Client: The target is the maleylpyruvate isomerase N-terminal domain-containing protein from a Caldilineaceae bacterium: MMTITTTTQLQTAQLQTVQELSNRFVALNQAVLAFVRACSPTQWQAITAAEGWPVGVTARHIAVAHYPVIEWVRMIVNGQPLPPVTMDNVDQLNAQHAESHALCTQEEVCELLATNSANVVAYLQSLPPIALAGQGYLKLFESEISAEQLFVAVLLDGVANHFNSIKAAV

My starting design is an 81-residue minibinder: MSSEVARRAYEEIARRIESGEVSINNFEQYRRSVEEVLAEFGVSPQQASQAYFFLIVLQDYFLDDLEKAFEAAFEELEALE

The predicted pose of the binder on its target:
């Protein structure tokens, strides 16, 4: 049996969700930024156990993921079909990123983290109250997913897992 | 979608970036500019959004060559059809 929720209750829940997600995202990305600023050159080059990348490359991956993932969120919110990106596509992109940006600097990554996270926050704060409940098909997960679920899975949980990996490597 | 559209879109977006009219570091401004330029060349709103997604993913690989990123993004869009 499905529980019926009033329009006012849905609107209020989505406003709290947007505020909660924004607060969690800001706190997490400020912690990542502080970590990146504090790395020594030796720590920057240490290899993470889970990803197999230098700490610097892993931190860069956190920063650059903000951009395409927030576009996926926006597409779902706007009812647009998502590009049919597969796990194999993602694995290839991540491997290419690690190769192309092996020599990334702390300054570059700090700038990316600050710039990209500010854009994510600005987008979240622009959303109408119920927007994150929208759903779209994500080929990567082979399922329907809400904009909220996608944001949590990737920009919160996924970033936190990468952050734990770089902390453990130093 | 033709390689000519990708090249002309690149030329106009590059001009806007160099003039300071558009900043690649402002996601909303950049997205609006790219989608606006594509609309002027007859690209549907849905196709323009997908082209933009591929552009922002791929431009990180083509370091100093945004033109190649536009070309690659349009190739990905065509592969969907």
């Amino acid at each position: 049996m499905m529980t019926i929720t009033t329009t006012t209750q849905l609107q209020t829940a989505q406003l709290q969700t947007v505020q909660e997600l924004s607060n969690r995202f800001v706190a997490l990305n400020q912690a990542v930024l502080a970590f990146v600023r504090a790395c020594s050159p030796t720590q920057w080059q240490a290899i993470t156990a889970a990803e197999g990348w230098p700490v610097g490359v892993t931190a860069r991956h956190i920063a650059v993921a903000h951009y395409p993932v927030i576009e996926w969120v926006r597409m779902i919110v706007n009812g647009q079909p998502l590009p049919p990106v597969t796990m194999d596509n993602v694995d290839q992109l991540n491997a290419q990123h690690a190769e192309s940006h092996a020599l990334c600097t702390q300054e570059e990554v700090c700038e990316l983290l600050a710039t990209n996270s500010a854009n994510v926050v600005a987008y979240l704060q622009s959303l109408p109250p119920i927007a994150l409940a929208g759903q779209g098909y994500l080929k990567l997960f082979e399922s329907e997913i809400s904009a909220e679920q996608l944001f949590v899975a990737v920009l919160l949980d996924g970033v936190a897992n990468h952050f734990n990996s770089i902390k453990a490597a130093v | 979608m033709s390689s000519e559209v990708a090249r002309r879109a690149y030329e106009e977006i590059a001009r806007r970036i160099e003039s300071g009219e558009v900043s690649i570091n402002n996601f909303e401004q950049y997205r609006r500019s790219v989608e606006e330029v594509l609309a002027e060349f007859g690209v549907s709103p849905q196709q323009a959004s997908q082209a933009y997604f591929f552009l922002i993913v791929l431009q990180d690989y083509f370091l100093d060559d945004l033109e190649k990123a536009f070309e690659a993004a349009f190739e990905e869009l065509e592969a969907l059809e």

What is the site like?

Consultant: The target offers a helical face carrying Y67, P68, E71, W72, R74 and M75, beside a proline-rich loop from Q80 to V85. Its R60, L93, H101 and N119 lie nearby. The binder meets this surface mainly with helix 3, helped by helix 2 and the preceding loop. Every structure and change in binding here is predicted, not measured.

Client: With the starting design as the template, what does I56V do?

Consultant: It comes out behind in the prediction. The binder's I56, in helix 3, lies against target Y67 and E71. Valine, a carbon shorter, reaches only Y67, which may explain the loss despite a new backbone hydrogen bond from binder I24 to Y67.

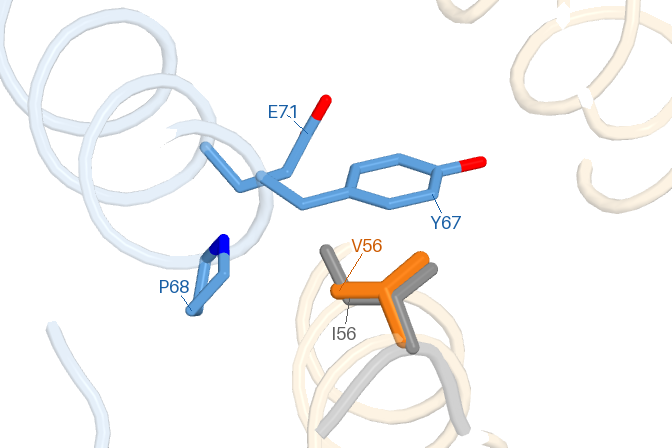
I56V near target Y67, P68 and E71, with the old side chain gray, the new one orange and target residues blue. Dashes in these pictures mark polar contacts in a single prediction; the text goes by what most predictions agree on, which may be fewer bonds.

Client: What about R31I/F53R?

Consultant: It is far inferior by the score, with no reliable placement on the target. Binder R31, in helix 2, sits beside the like-charged target R74. Binder F53, in helix 3, nestles among target P68, W72, M75, P83 and V85. A charge probably suits that nonpolar pocket poorly, though the pair obscures each change's share.

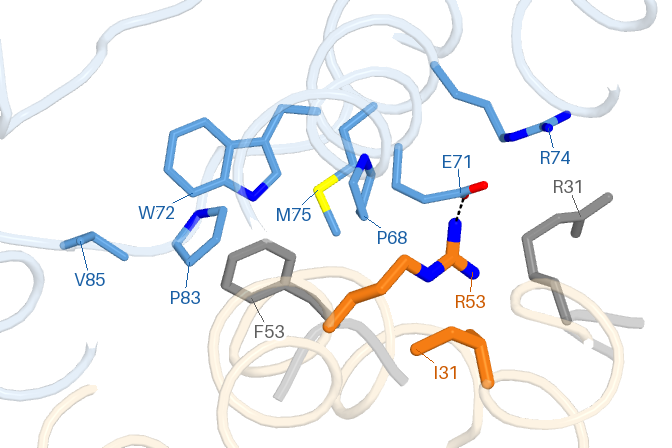
R31I/F53R with target W72, R74, M75 and P83.

Client: And S49A/Y52E?

Consultant: That is predicted to be strongly deleterious, leaving the binding mode uncertain. In the template's helix 3, S49 hydrogen-bonds to target Q80, while Y52 bonds to target Y67 and rests against E71. Both hydroxyls go, and the new glutamate might repel E71.

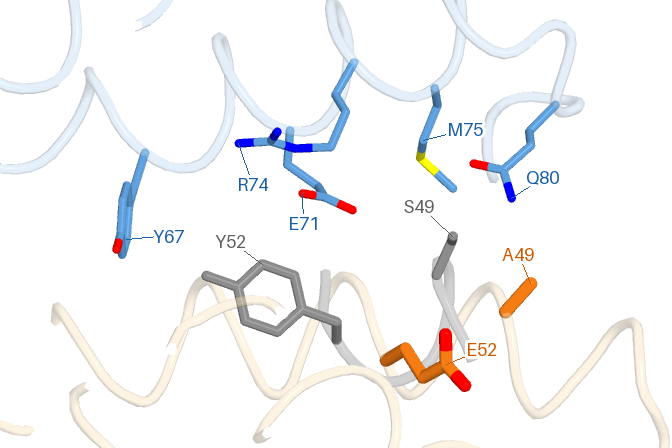
S49A/Y52E with target Y67, E71 and Q80.

Client: How does N25R/L63Y fare?

Consultant: The prediction is neutral, so the template stays. Both are binder loop positions. R25 keeps the asparagine's contact with target T115 and backbone hydrogen bond to N119, a bond that needs no particular side chain. L63 only grazes target H101, and Y63 finds no lasting partner here.

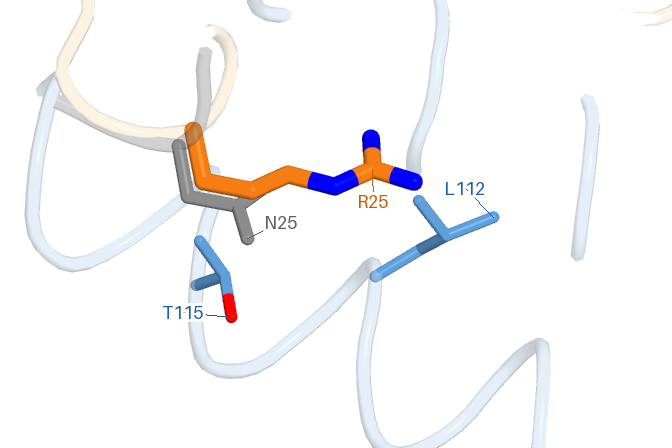
N25R with target L112 and T115.

Client: What happens with Y30I/Y52F?

Consultant: This mutant falls far behind in the prediction. Binder Y30, in helix 2, brushes target Y67, whereas isoleucine makes no stable contact. F52 lies against target Y67 and E71 but lacks the hydrogen-bonding hydroxyl. Binder N25 shifts toward target E111 and L112, and both it and binder F27 lose their backbone bonds to N119. Either change could be responsible.

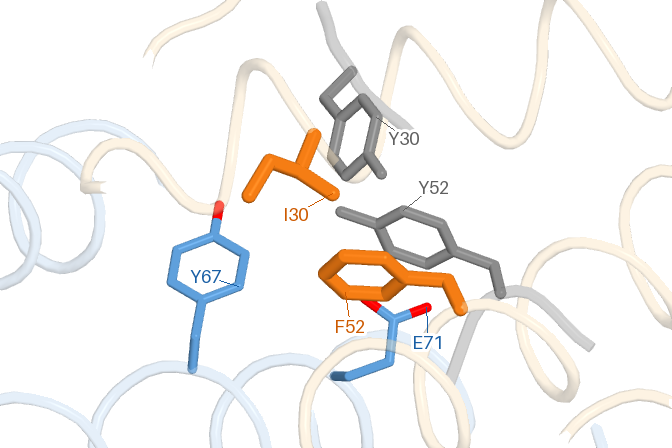
Y30I/Y52F with target Y67 and E71.

Client: What does F53E do?

Consultant: By the score it is greatly inferior, and no dependable complex emerges. This change isolates the binder's phenylalanine. Glutamate probably fails to replace the ring's fit against target W72, M75 and the prolines, and burying its charge would be costly.

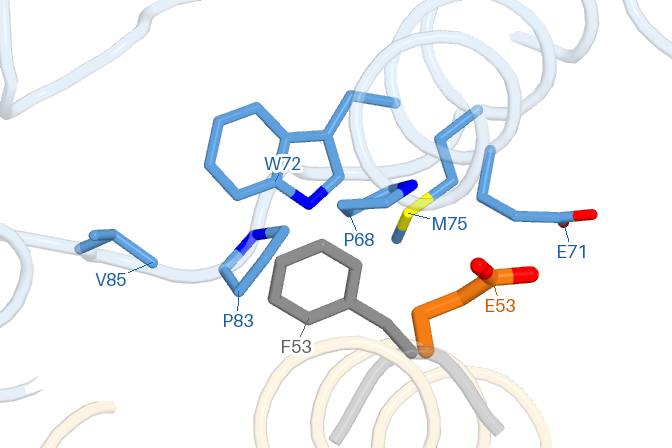
F53E with target P68, W72, M75, P83 and V85.

Client: How about F27H/A39E?

Consultant: The predicted effect is severely deleterious. Binder F27, in helix 2, touches target Y67, N116 and N119. The smaller, more polar histidine keeps only Y67, and the backbone bonds from binder positions 25 and 27 to N119 disappear. Position 39, in the same helix, has no persistent target contact either way, so I suspect F27H, without proof.

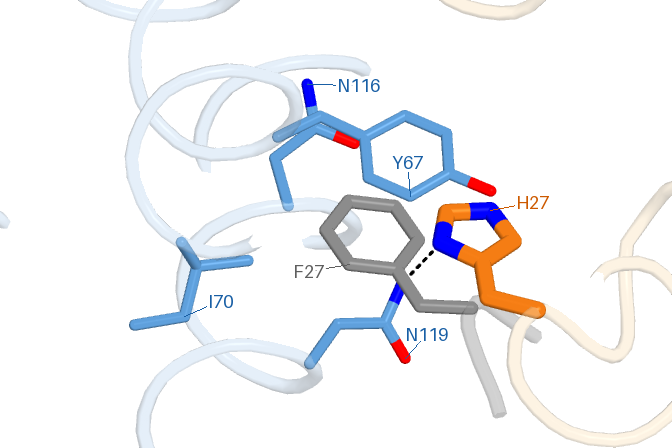
F27H with target Y67, N116 and N119.

Client: And F27L/Q50K?

Consultant: It comes out far behind, with no trustworthy predicted arrangement. Leucine lacks the flat ring that binder F27 lays against target Y67, and lysine replaces the helix 3 glutamine that hydrogen-bonds to the backbone of target P81. Either loss could matter.

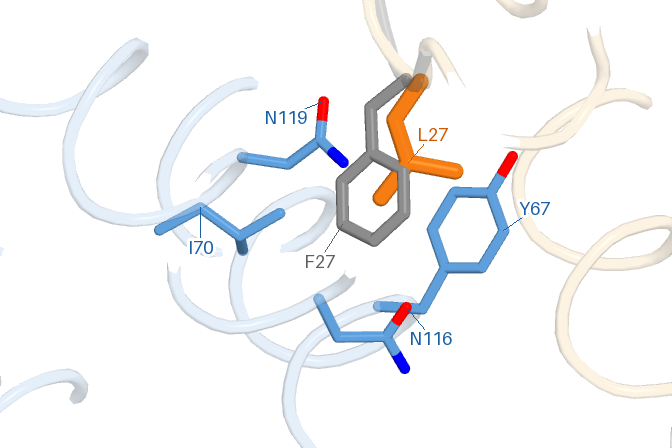
F27L laid onto the template's pose, with target Y67, N116 and N119.

Client: What does F53H/F54Q give?

Consultant: A mutant that is much inferior by the score and has no well-defined position on the target. Binder F54 adjoins F53 in helix 3, and both touch target P83. Making both polar probably weakens their hydrophobic fit, even though histidine retains a ring.

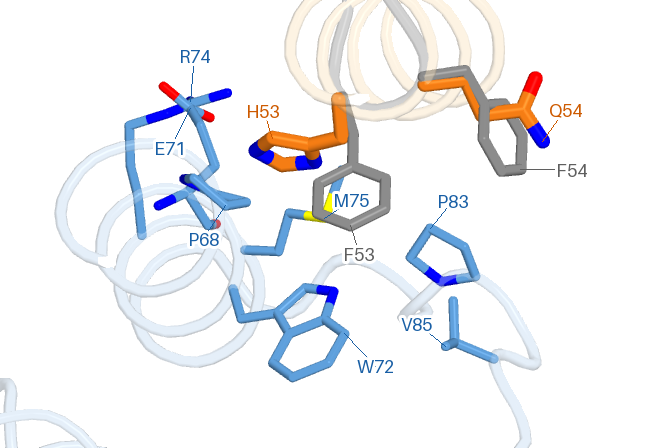
F53H/F54Q laid onto the template's pose, with target W72, M75, P83 and V85.

Client: What about L63Y alone?

Consultant: It is predicted to be beneficial and becomes the template. Where leucine skims target H101, tyrosine now settles against it, plausibly through its broader aromatic surface. The gain comes despite binder Y52 losing its bond to target Y67, I56 leaving E71, and V57 leaving L93. The earlier neutral pair suggests that N25R offsets this benefit.

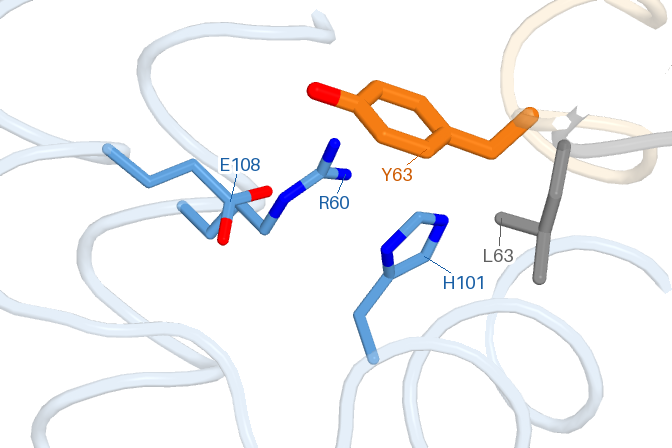
L63Y with target R60, H101 and E108.

Client: How does D60Y/Y61F do on that template?

Consultant: It lands far behind in the prediction, without a credible docked structure. In helix 3, binder D60 forms a salt bridge with target R60 and hydrogen-bonds to H101. Binder Y61 touches target L93, Q96 and H97 and bonds to the L93 backbone. The pair removes a charge and that hydroxyl while adding bulk at 60, and these effects cannot be separated.

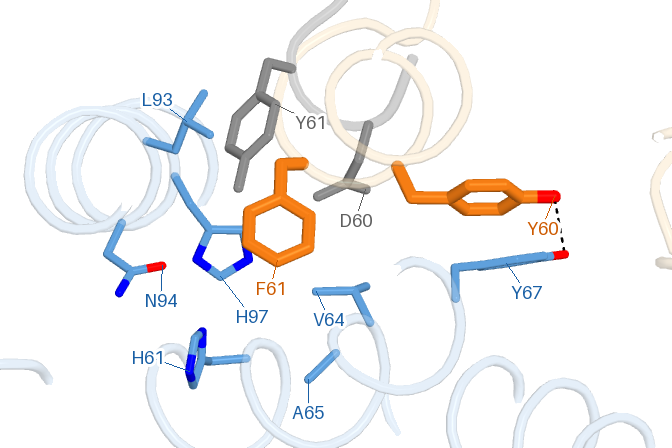
D60Y/Y61F with target V64, Y67, L93 and H97.

Client: And N25S/D60H?

Consultant: It is superior by the score, and both changes join L63Y in the template. Binder S25 gives up target T115 but keeps the backbone bond to N119. Binder H60 trades the salt bridge and H101 bonds for a backbone hydrogen bond with target R60, and both touches and hydrogen-bonds to Y67. Binder V57 regains target L93, while Y61 loses Q96 and its L93 bond but reaches V64 and P68. This pair alone cannot assign the credit.

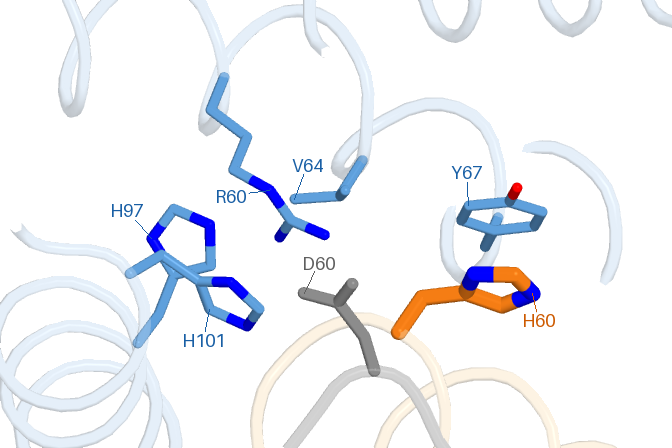
D60H with target R60, V64, Y67 and H101.

Client: What does I56V do in this setting?

Consultant: Here it is predicted to be neutral, and the template keeps isoleucine. Either residue touches only target Y67. With the E71 contact already gone, shortening the side chain apparently costs little.

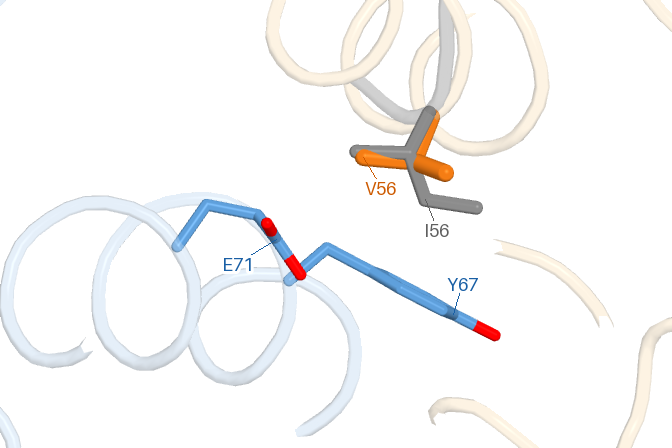
I56V with target Y67 and E71.

Client: What if H60D restores the aspartate?

Consultant: The mutant comes out far behind in the prediction. The salt bridge to target R60 and the H101 bonds return, but position 60 leaves Y67, and binder Y61 loses target V64, P68 and its backbone bond to H101. Since S25 remains, this isolates histidine's value. Its fit against Y67 and the accompanying placement of Y61 seem to outweigh the charge pair.

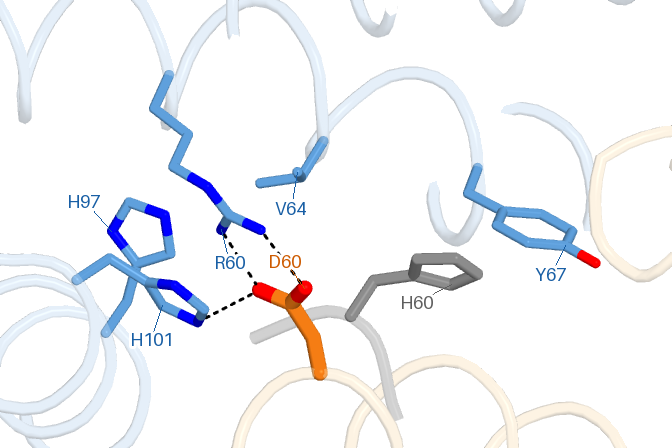
H60D with target R60, Y67 and H101.

Client: How about N26H?

Consultant: The score is about level, so the change is not kept. Asparagine and histidine at this binder loop position both make only glancing contact with target N119, leaving little to gain or lose.

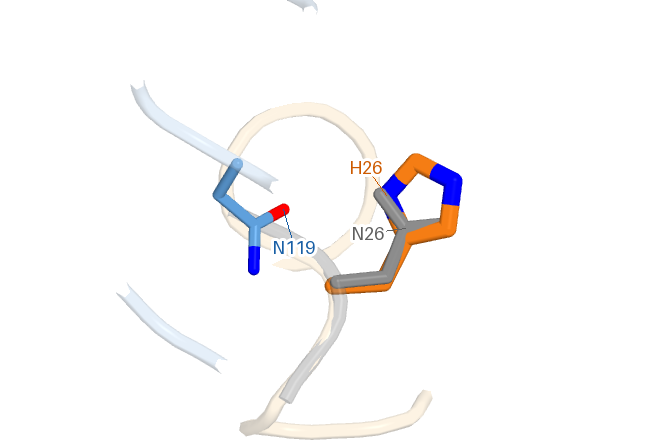
N26H with target N119.

Client: And Y52R?

Consultant: It is predicted to be highly deleterious, and the binder's placement becomes unreliable. Binder Y52 rests against target E71, so arginine might seem a natural partner. Glutamate also fares badly here, though in a paired mutant, which suggests that the tyrosine's shape matters more than charge.

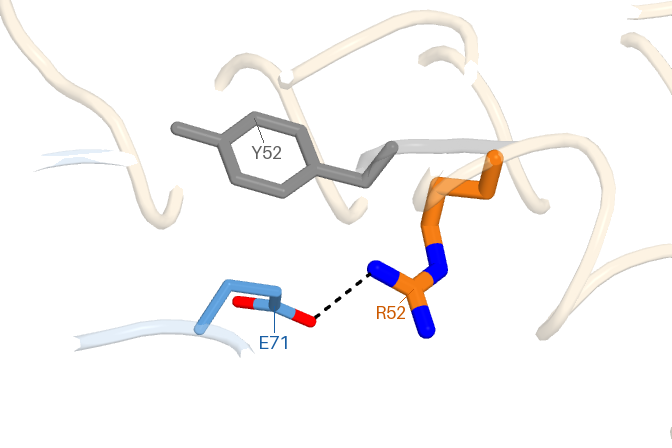
Y52R with target E71.

Client: What does V57L do?

Consultant: By the score it is far inferior. In helix 3, leucine touches target P68 and L93 just as valine does, but the neighbors shift. Binder F53 loses target V85, H60 loses its hydrogen bond to Y67, and E35 replaces E28 in a salt bridge with R74 while nearing the like-charged E71. The extra bulk probably disturbs a snug fit.

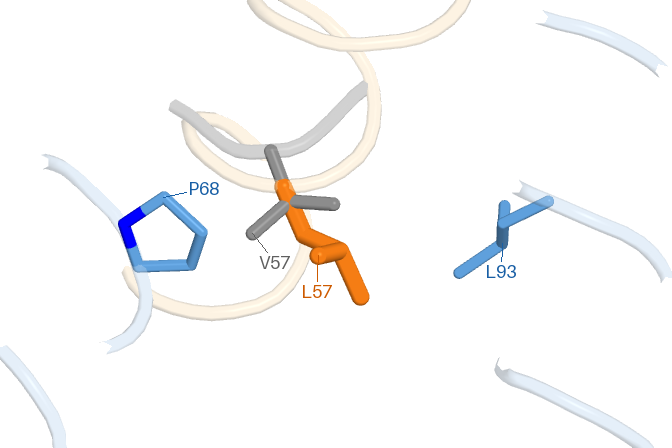
V57L with target P68 and L93.

Client: How does Y61R/L80A fare?

Consultant: It ends up far behind in the prediction, with no convincing bound geometry. Binder Y61 lies among target V64, P68, L93 and H97, a largely nonpolar setting that probably disfavors arginine. Alanine also shortens binder L80, which reaches target P84 from helix 4. Both may contribute.

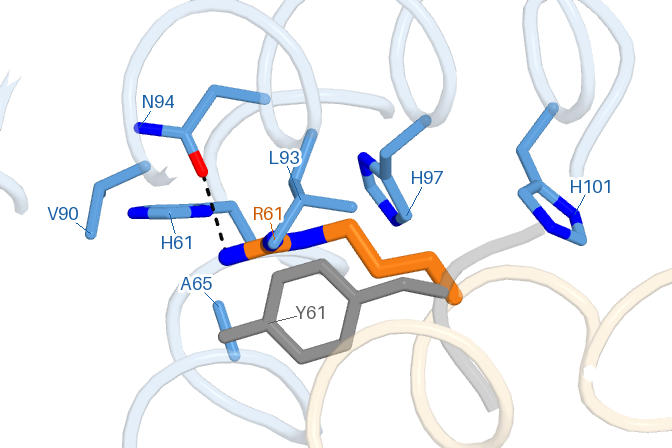
Y61R with target L93, H97 and H101.

Client: Which design is best overall?

Consultant: The template carrying N25S/D60H/L63Y is far superior to the start by the score, with a confidently predicted interface: MSSEVARRAYEEIARRIESGEVSISNFEQYRRSVEEVLAEFGVSPQQASQAYFFLIVLQHYFYDDLEKAFEAAFEELEALE

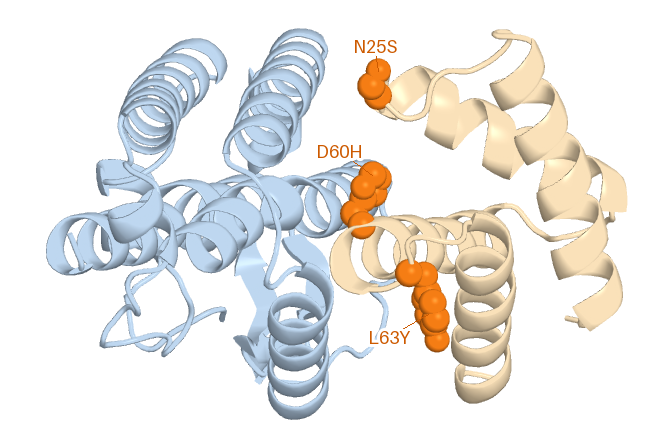
The whole final complex, target pale blue and binder pale orange, with side chains that differ from the start as orange spheres.

Client: So what does this target want from a binder?

Consultant: The predictions favor an aromatic core on helix 3. The clearest evidence supports F53 in the pocket around target W72 and M75, Y52 against target E71, a compact V57 between target P68 and L93, and histidine over aspartate at 60, beside target Y67. Paired mutants give less direct support for binder F27, F54 and Y61, and for the backbone bonds from 25 and 27 to target N119.

Tyrosine is favored at binder position 63, although its contact with target H101 is not a steady feature of the final model. Position 26 tolerates histidine, and 56 tolerates valine when isoleucine no longer reaches target E71.

The predictions argue against charged or polar replacements for the core aromatics, extra bulk at 57, and choosing a salt bridge at the expense of a close fit.